A binder for this site on the bAvd-like domain-containing protein from unclassified Elusimicrobiota faced a mixed chemical problem. The largely helical surface was crowded with lysines and arginines, but acidic and hydrophobic side chains lay among them. Every effect on binding described here, like every structure, was computed rather than measured.

Target sequence: MLKDLVLFQKCYDLLKWLHGLLAKYPKSERFVLAQKTENAALELIEAVIVANAALEKTPALGRANLALEKLRVWVRLGFELRYASLRQYEHAARRLDELGRLLGGWQRRFAKSAAGKDSRSADGGTR

Starting antibody Fv: VH: QVQLQQSGTELKKPGASVKISCKATGYDITDSITEWIKQRPGHGLEWIGEIDPRIDYTNYNENFKGKATFTANTSSNTVYMQLSSLTSEDSAVYYCARLDNPTILKYWGQGTLVTVSA VL: DIVMTQSQKFMSTSVGDRVSVTCKASQNVYKWVAWYQEKPGQSPKTLIYSADTRASGVPDRFTGSASGTDFTLTITNVQSEDLAEYFCQQDYELPVTFGGGTKLEIK

Structure prediction before any mutation:
């Protein structure tokens, strides 16, 4: 179930944390960098939701990887513009790295499953 | 109501160890970083380090590496700090505090007095 | 490590007065400074974070300001309950570091 998925829970927790950070960005960034950053986090969560529900997961996992990379870029830019402290940036970076590892593990698991299903189906049905 | 309840006063001999508990109520310890802070009589505050149980992350001030160890029990919603190889320099009040996002220590434990004497 | 220096260890004032507690960072910490109040027998309480933002429930008479690496906590209309020690803290980078404290005495 989605609520039991570690990847989803960690994405959701990061979004909660980012919400607090982004709320303190300058008002001029509220609809620019802050919005872009929050949108990338939402795109990541949405892609994980779709991947969990889909029989074929590869397209959604690709979108999740893209969203994660966008999020890394926007968070780094926020730090370089001095909207976040070095402490805050390093915390976010650690969490993003953990999400990357979890997403990679999920991709490998479902790639292996798909390969096994294709192999078994070919062996059993058409061999 | 958010509260942090620490274990009680400790009287220890040099070379012993002590484990201080910090039980959270009103929130889940996996939702926040927990900070540990030392205050010696006549001295200011010194950051010992922090733990984020959510990501199995700890970070220690260099001055406390090998001295302090943080652990957490999420089922009891409690964070722990163990101090090893106690000396008189370890006699202090020790606080746990919740780091609220983005960077505010809004909630503090009541403090735990550790006294190390021969 | 970033050193936070509170050069005044003790300050004395009277009810109704204006007092400023100062703190200097050894390097640029931008806005990432907090101020804490520690009353006798109590845990520290956060007054100000991000240099000038009051924590919830903190009276308007407490204000924070910054100029470069110089940070100031100003207390106006000082009250008898403001008897405390005041600490600055940088949280720009780890390890987090605190100033040595300024003890405010109320006459």
């Amino acid at each position: 179930m989605l609520k039991d998925l570690v990847l989803f829970q960690k994405c959701y927790d990061l979004l909660k944390w980012l919400h607090g950070l982004l709320a303190k960005y300058p008002k001029s960034e509220r609809f620019v960098l802050a919005q872009k950053t929050e949108n990338a986090a939402l795109e990541l969560i949405e892609a994980v939701i779709v991947a969990n529900a889909a029989l074929e997961k590869t397209p959604a996992l690709g979108r999740a990887n893209l969203a994660l990379e966008k999020l890394r870029v926007w968070v780094r830019l926020g730090f370089e513009l001095r909207y976040a402290s070095l402490r805050q940036y390093e915390h976010a970076a650690r969490r993003l790295d953990e999400l990357g590892r979890l997403l990679g593990g999920w991709q490998r698991r479902f790639a292996k499953s798909a390969a096994g299903k294709d192999s078994r189906s070919a062996d059993g049905g058409t061999r | 109501q958010v509260q942090l309840q620490q274990s009680g006063t400790e009287l220890k001999k040099p070379g012993a160890s002590v484990k201080i508990s910090c039980k959270a109520t009103g929130y889940d310890i996996t939702d926040s970083i927990t900070e540990w802070i030392k205050q010696r009589p006549g001295h200011g505050l010194e950051w010992i380090g922090e733990i984020d149980p959510r990501i199995d992350y700890t970070n220690y001030n260099e001055n406390f590496k090998g001295k302090a160890t943080f652990t957490a029990n999420t089922s009891s919603n409690t964070v722990y700090m163990q101090l090893s190889s106690l000396t008189s320099e370890d006699s202090a009040v020790y606080y746990c505090a919740r780091l609220d996002n983005p960077t505010i220590l809004k909630y503090w434990g009541q403090g735990t007095l550790v006294t190390v004497s021969a | 490590d970033i050193v936070m220096t509170q050069s005044q260890k003790f300050m004395s004032t009277s009810v109704g007065d204006r007092v400023s507690v100062t703190c200097k960072a050894s390097q640029n910490v931008y806005k990432w400074v907090a101020w804490y109040q520690e009353k006798p027998g109590q845990s520290p309480k956060t007054l100000i974070y991000s240099a000038d933002t009051r924590a919830s429930g903190v009276p308007d008479r407490f204000t924070g300001s910054a100029s470069g690496t110089d940070f100031t906590l100003t207390i106006t209309n000082v009250q008898s309950e403001d008897l405390a020690e005041y600490f600055c803290q940088q949280d720009y980078e780890l390890p987090v570091t605190f100033g040595g404290g300024t003890k405010l005495e109320i006459k």

Numbering is sequential along each chain. Antibody residues are labelled VH or VL, and unlabelled residues belong to the target. The starting Fv was the first reference, and each mutant was built on the current reference and compared with it.

The first mutant combined VH P102G in CDR-H3 with VL L94S in CDR-L3, where the proline had rested against K24 and the leucine against R87. The modelled interaction got stronger, and this became the reference. Both new residues only grazed the target, but VH D52 gained a salt bridge to R95, VL Y92 reached F79, and VL V96 met R87. Trimming the loops may have let the Fv settle differently.

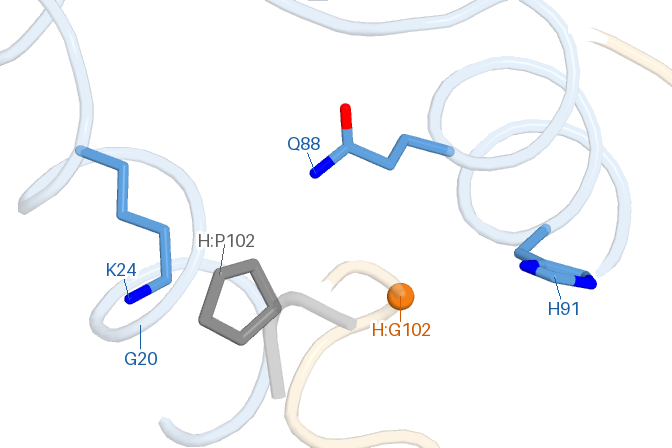
VH P102G near G20, K24, Q88 and H91, with the old side chain gray, the new one orange and target residues blue. The close-ups each come from a single predicted structure, whose polar contacts are dashed; the text follows the consensus of the predictions, so the two can differ.

VH T103L and VL W32F replaced a threonine lying against K24 and a CDR-L1 tryptophan covering Y83, A84 and S85. The modelled interaction was essentially unchanged, so the reference stayed. The leucine added Q88 while the phenylalanine gave up Y83, perhaps an even trade.

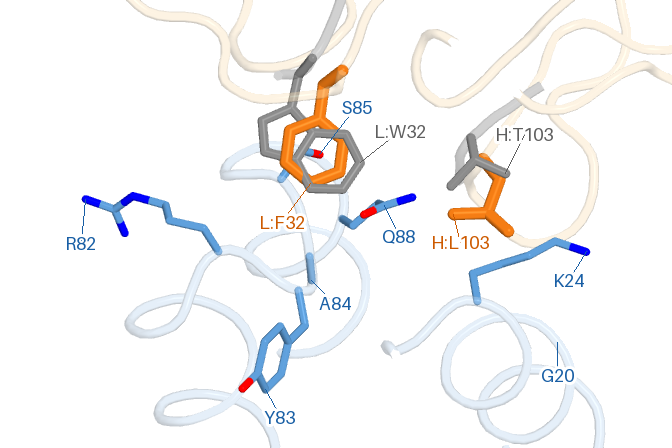
VL W32F and VH T103L beside K24, Y83, A84, S85 and Q88.

Next came VH R54K with VH N101L. The CDR-H2 arginine had made a salt bridge to D13 and a backbone hydrogen bond with K10, close to the positive charges of K10 and R95; the asparagine had touched G20. This made no appreciable difference to the modelled interaction. Lysine preserved both the charge and those bonds, and leucine merely swapped G20 for W17.

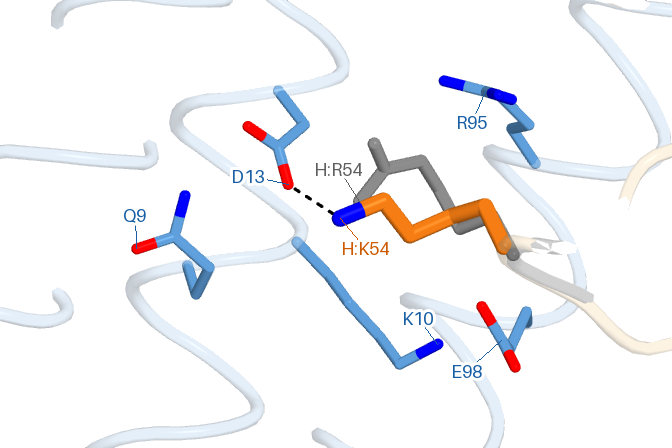
VH R54K among K10, D13, R95 and E98.

VH R54N, on its own, changed the same arginine between D13, K10 and R95. A stronger modelled interaction made this the new reference. Asparagine gave up the salt bridge but hydrogen-bonded to both K10 and D13 and lay against R95. A neutral amide probably suited these mixed charges because it could bond to either sign without repelling the basic neighbours.

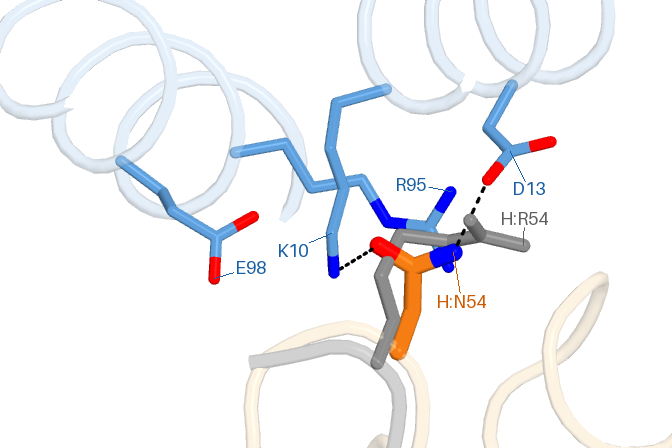
VH R54N with K10, D13, R95 and E98.

VH T30V, I33T and N101Y altered a threonine that shared a backbone hydrogen bond with R95, an isoleucine against H91 and the asparagine over G20. The modelled interaction got much weaker. The tyrosine now met P26, and both new CDR-H1 residues brushed K24, far from their former partners. The Fv had evidently shifted, though no single change could be blamed.

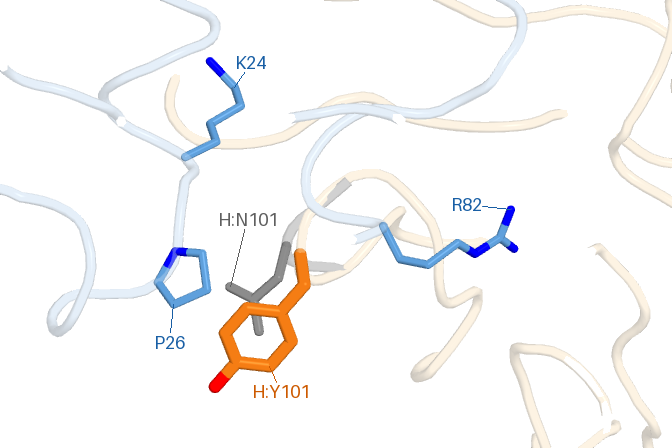
VH N101Y near K24, P26 and R82, with the earlier binder superimposed on the new pose.

VH N101Y was also tested with VH I55L and VL Y30R. Here the asparagine had touched G20, the isoleucine R94, R95 and E98, and the tyrosine R82. The result was a weaker modelled interaction. Both VH replacements kept their partners, but the new arginine put a positive charge beside R82, a plausible source of repulsion. The VH T30 bond to R95 also disappeared.

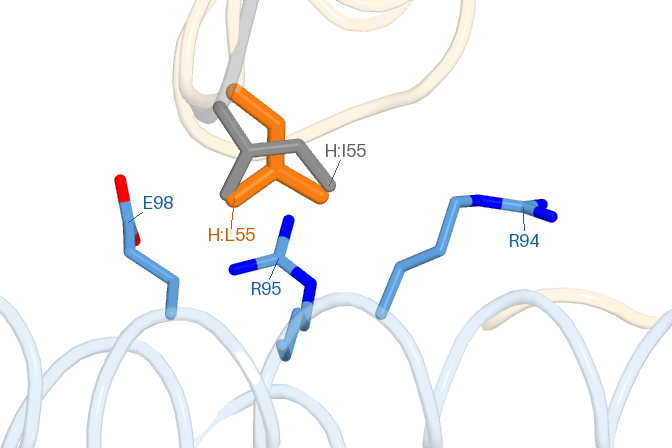
VH I55L against R94, R95 and E98.

Another mutant joined VH Y57E, VH I104F and VL W32F. The tyrosine had leaned on R94, the isoleucine had scarcely reached K24, and the tryptophan had spanned Y83 to S85 and Q88. The modelled interaction held about level, and the reference was retained. Glutamate formed a salt bridge with R94, VH F104 stayed peripheral, and VL F32 touched R82, A84 and S85. The extra ion pair may have done little more than repay the cost of desolvating it.

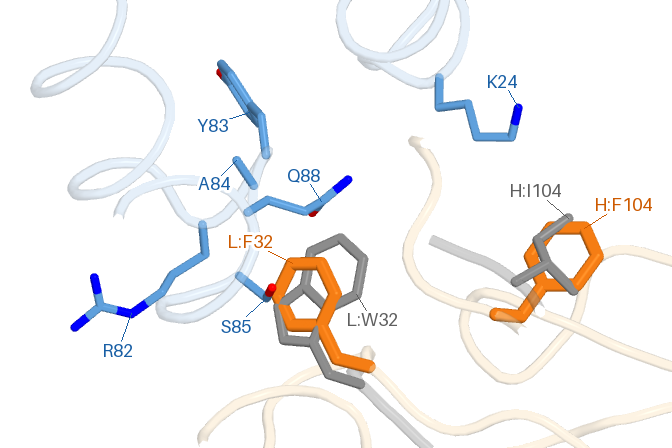
VL W32F and VH I104F near K24, R82, A84, S85 and Q88.

VH E50Y and D52N changed two CDR-H2 acids: the glutamate had paired with R87 and hydrogen-bonded to H91, and the aspartate had paired with R95. The modelled interaction weakened sharply, and no reliable pose emerged. Removing two counter-charges from such a basic face was a likely cause, although tyrosine's bulk could have contributed.

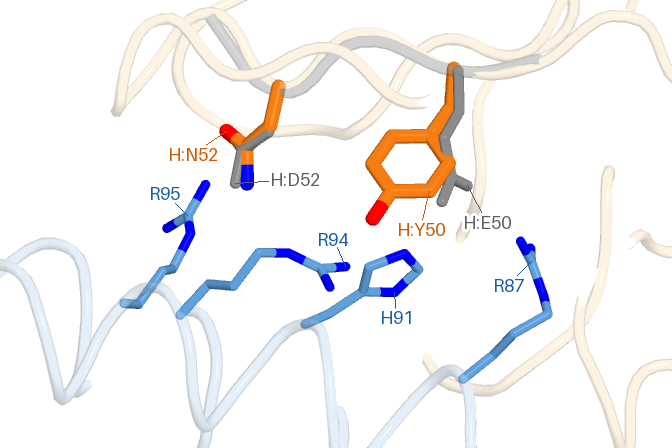
VH E50Y and D52N near R87, H91, R94 and R95, superimposed on the earlier design's pose.

VH N101P, VH T103G and VL W32F were then combined, replacing the asparagine on G20, the threonine on Q88 and the tryptophan along Y83 to S85 and Q88. This strengthened the modelled interaction, and all three changes passed into the reference. Proline nestled against W17, G20 and L21, with a backbone hydrogen bond to Q88; glycine barely reached Q88, and phenylalanine kept A84 and S85. The compact, nonpolar proline ring seemed well matched to that hydrophobic patch, but its contribution was not isolated.

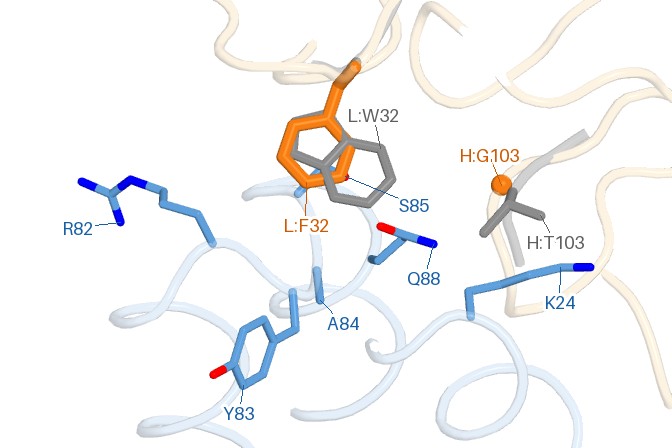
VL W32F and VH T103G beside K24, A84, S85 and Q88.

VH D52W and VL Y92F changed the aspartate paired with R95 and a tyrosine that lay on F79, S85 and L86 while bonding backbone to backbone with L86 and R87. The modelled interaction was far weaker, without a dependable pose. Phenylalanine could in principle keep those backbone bonds, so suspicion fell more on exchanging the acid for a bulky indole.

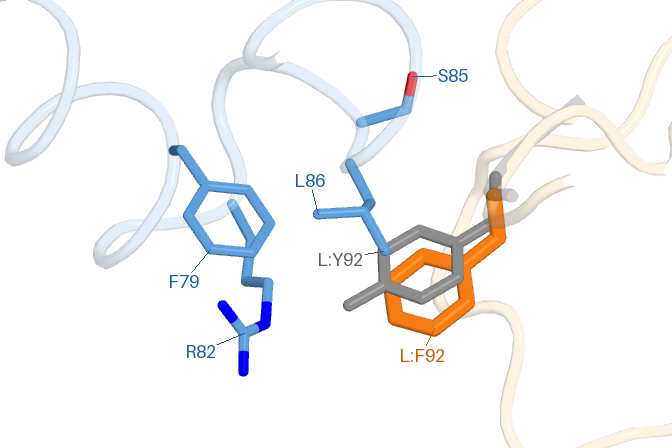
VL Y92F near F79, R82, S85 and L86, superimposed on the earlier design's pose.

In the mutant carrying VH I33H and VL Y49R, the original isoleucine had contacted W17 and H91, and the framework tyrosine had hydrogen-bonded to K24. The modelled interaction weakened. Histidine gained a hydrogen bond to H91 but left W17, and VH E50 lost its hold on H91, as did the VH Y57 hydrogen bond on R94. The arginine probably added repulsion with K24.

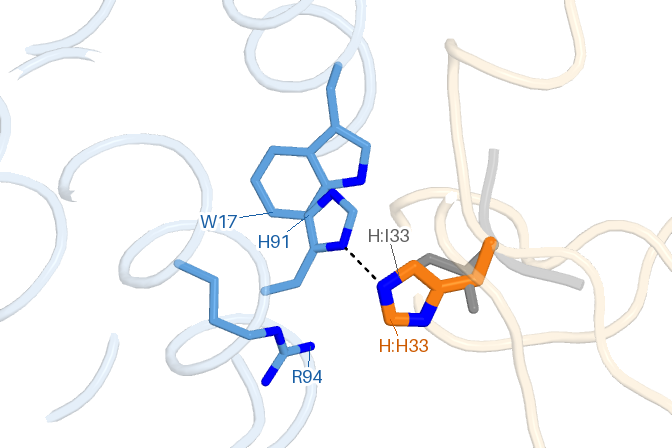
VH I33H with W17, H91 and R94.

VL F32L alone replaced the ring resting on A84 and S85. That was enough to make the modelled interaction much weaker and leave the pose uncertain. Since tryptophan and phenylalanine had both been accommodated, this loop seemed to need a flat aromatic face, which branched leucine could not supply.

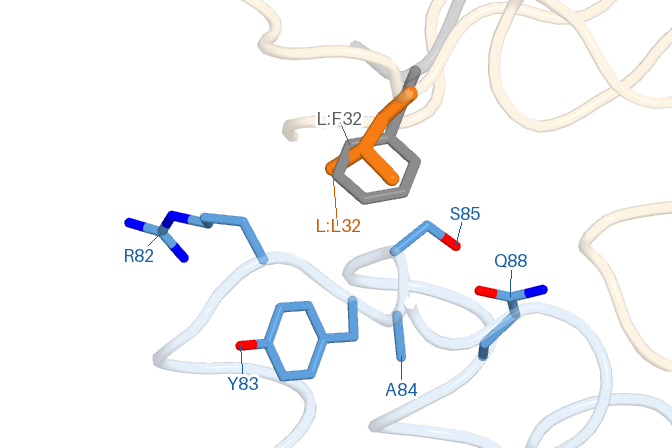
VL F32L beside R82, Y83, A84, S85 and Q88.

VH G102W came with VL D91Q and Y92L. The glycine and aspartate had made backbone hydrogen bonds with Q88 and S85, respectively, and the tyrosine had lined F79, S85 and L86. A large drop in the modelled interaction followed, with no trustworthy placement. Tryptophan may have crowded CDR-H3, while CDR-L3 lost both a charge and a ring.

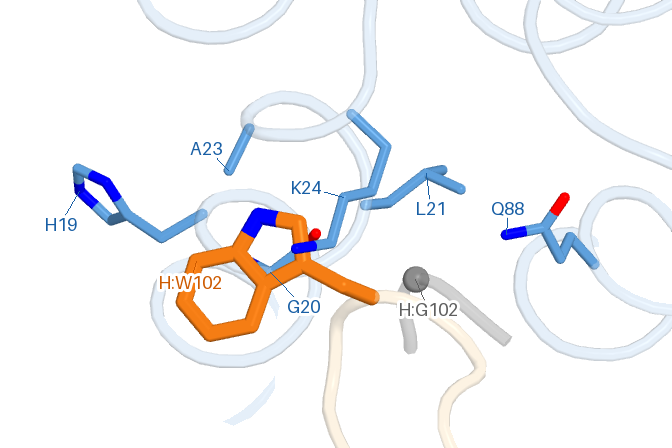
VH G102W near G20, L21, K24 and Q88, superimposed on the earlier design's pose.

VH D52I, VL F32A and VL D91F replaced the partner of R95, the ring over A84 and S85, and the aspartate bonded to S85. Again the modelled interaction got much weaker and the pose was unresolved. Losing the ring might have sufficed, judging by VL F32L, but two acids went with it.

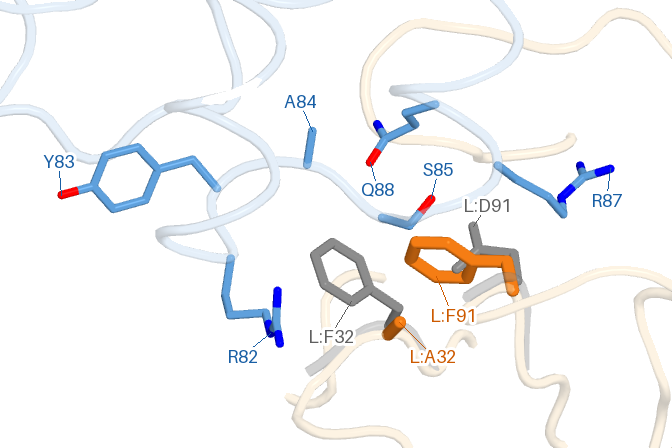
VL F32A and D91F near A84, S85, R87 and Q88, superimposed on the earlier design's pose.

VH D52R and VL S94D changed the aspartate bridging to R95 and the serine against R87. The modelled interaction came out far weaker. New salt bridges formed, VH R52 to E98 and VL D94 to R87, but the arginine sat near K10 and R95 and the aspartate near E90. Those like charges, with the loss of the R95 pairing, probably outweighed the gains.

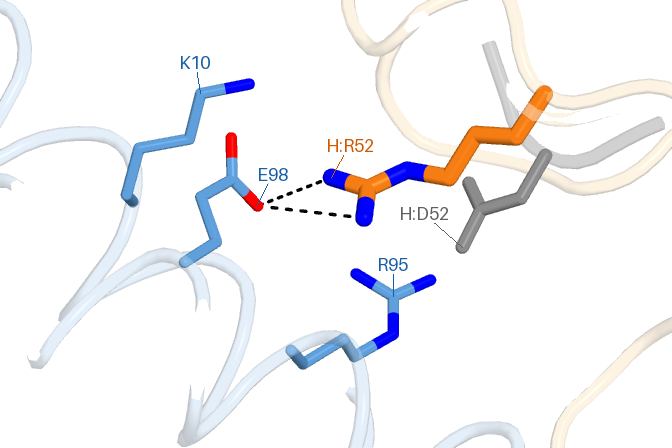
VH D52R among K10, R95 and E98.

The best design overall carried VH R54N, N101P, P102G and T103G with VL W32F and L94S. Its modelled interaction was far stronger than the starting Fv's, and its interface was predicted with confidence.

Final design: VH: QVQLQQSGTELKKPGASVKISCKATGYDITDSITEWIKQRPGHGLEWIGEIDPNIDYTNYNENFKGKATFTANTSSNTVYMQLSSLTSEDSAVYYCARLDPGGILKYWGQGTLVTVSA VL: DIVMTQSQKFMSTSVGDRVSVTCKASQNVYKFVAWYQEKPGQSPKTLIYSADTRASGVPDRFTGSASGTDFTLTITNVQSEDLAEYFCQQDYESPVTFGGGTKLEIK

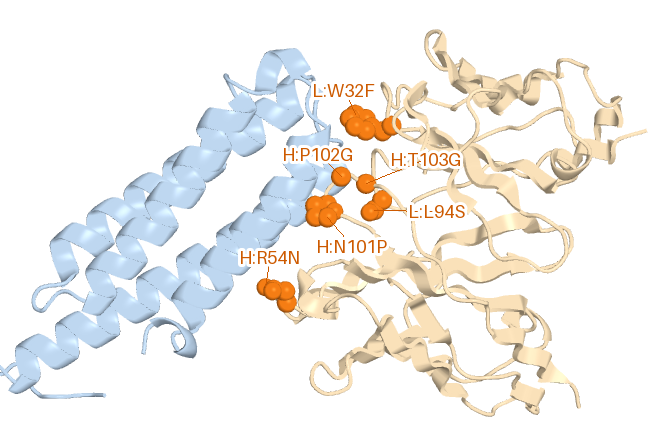
The whole final complex, with the target pale blue, the binder pale orange and side chains that differ from the start as orange spheres.

For this target, the predictions favored acids facing the central arginines: VH E35 and E50 at R87, and VH D52 at R95. Every mutant lacking VH D52 fared much worse, though each carried other changes. Between K10 and D13, they preferred a neutral hydrogen-bonding residue at VH 54. They also favored a compact Pro-Gly-Gly at VH 101 to 103 and nonpolar VH I33 around W17, a small residue at VL 94, and an aromatic ring at VL 32 over A84 and S85, with VL Y92 retained along F79, S85 and L86. The changes to avoid were an aliphatic side chain at VL 32 and, on the evidence of combined changes, large aromatics at VH 101 or 102 and new arginines facing K24, R82 or R95.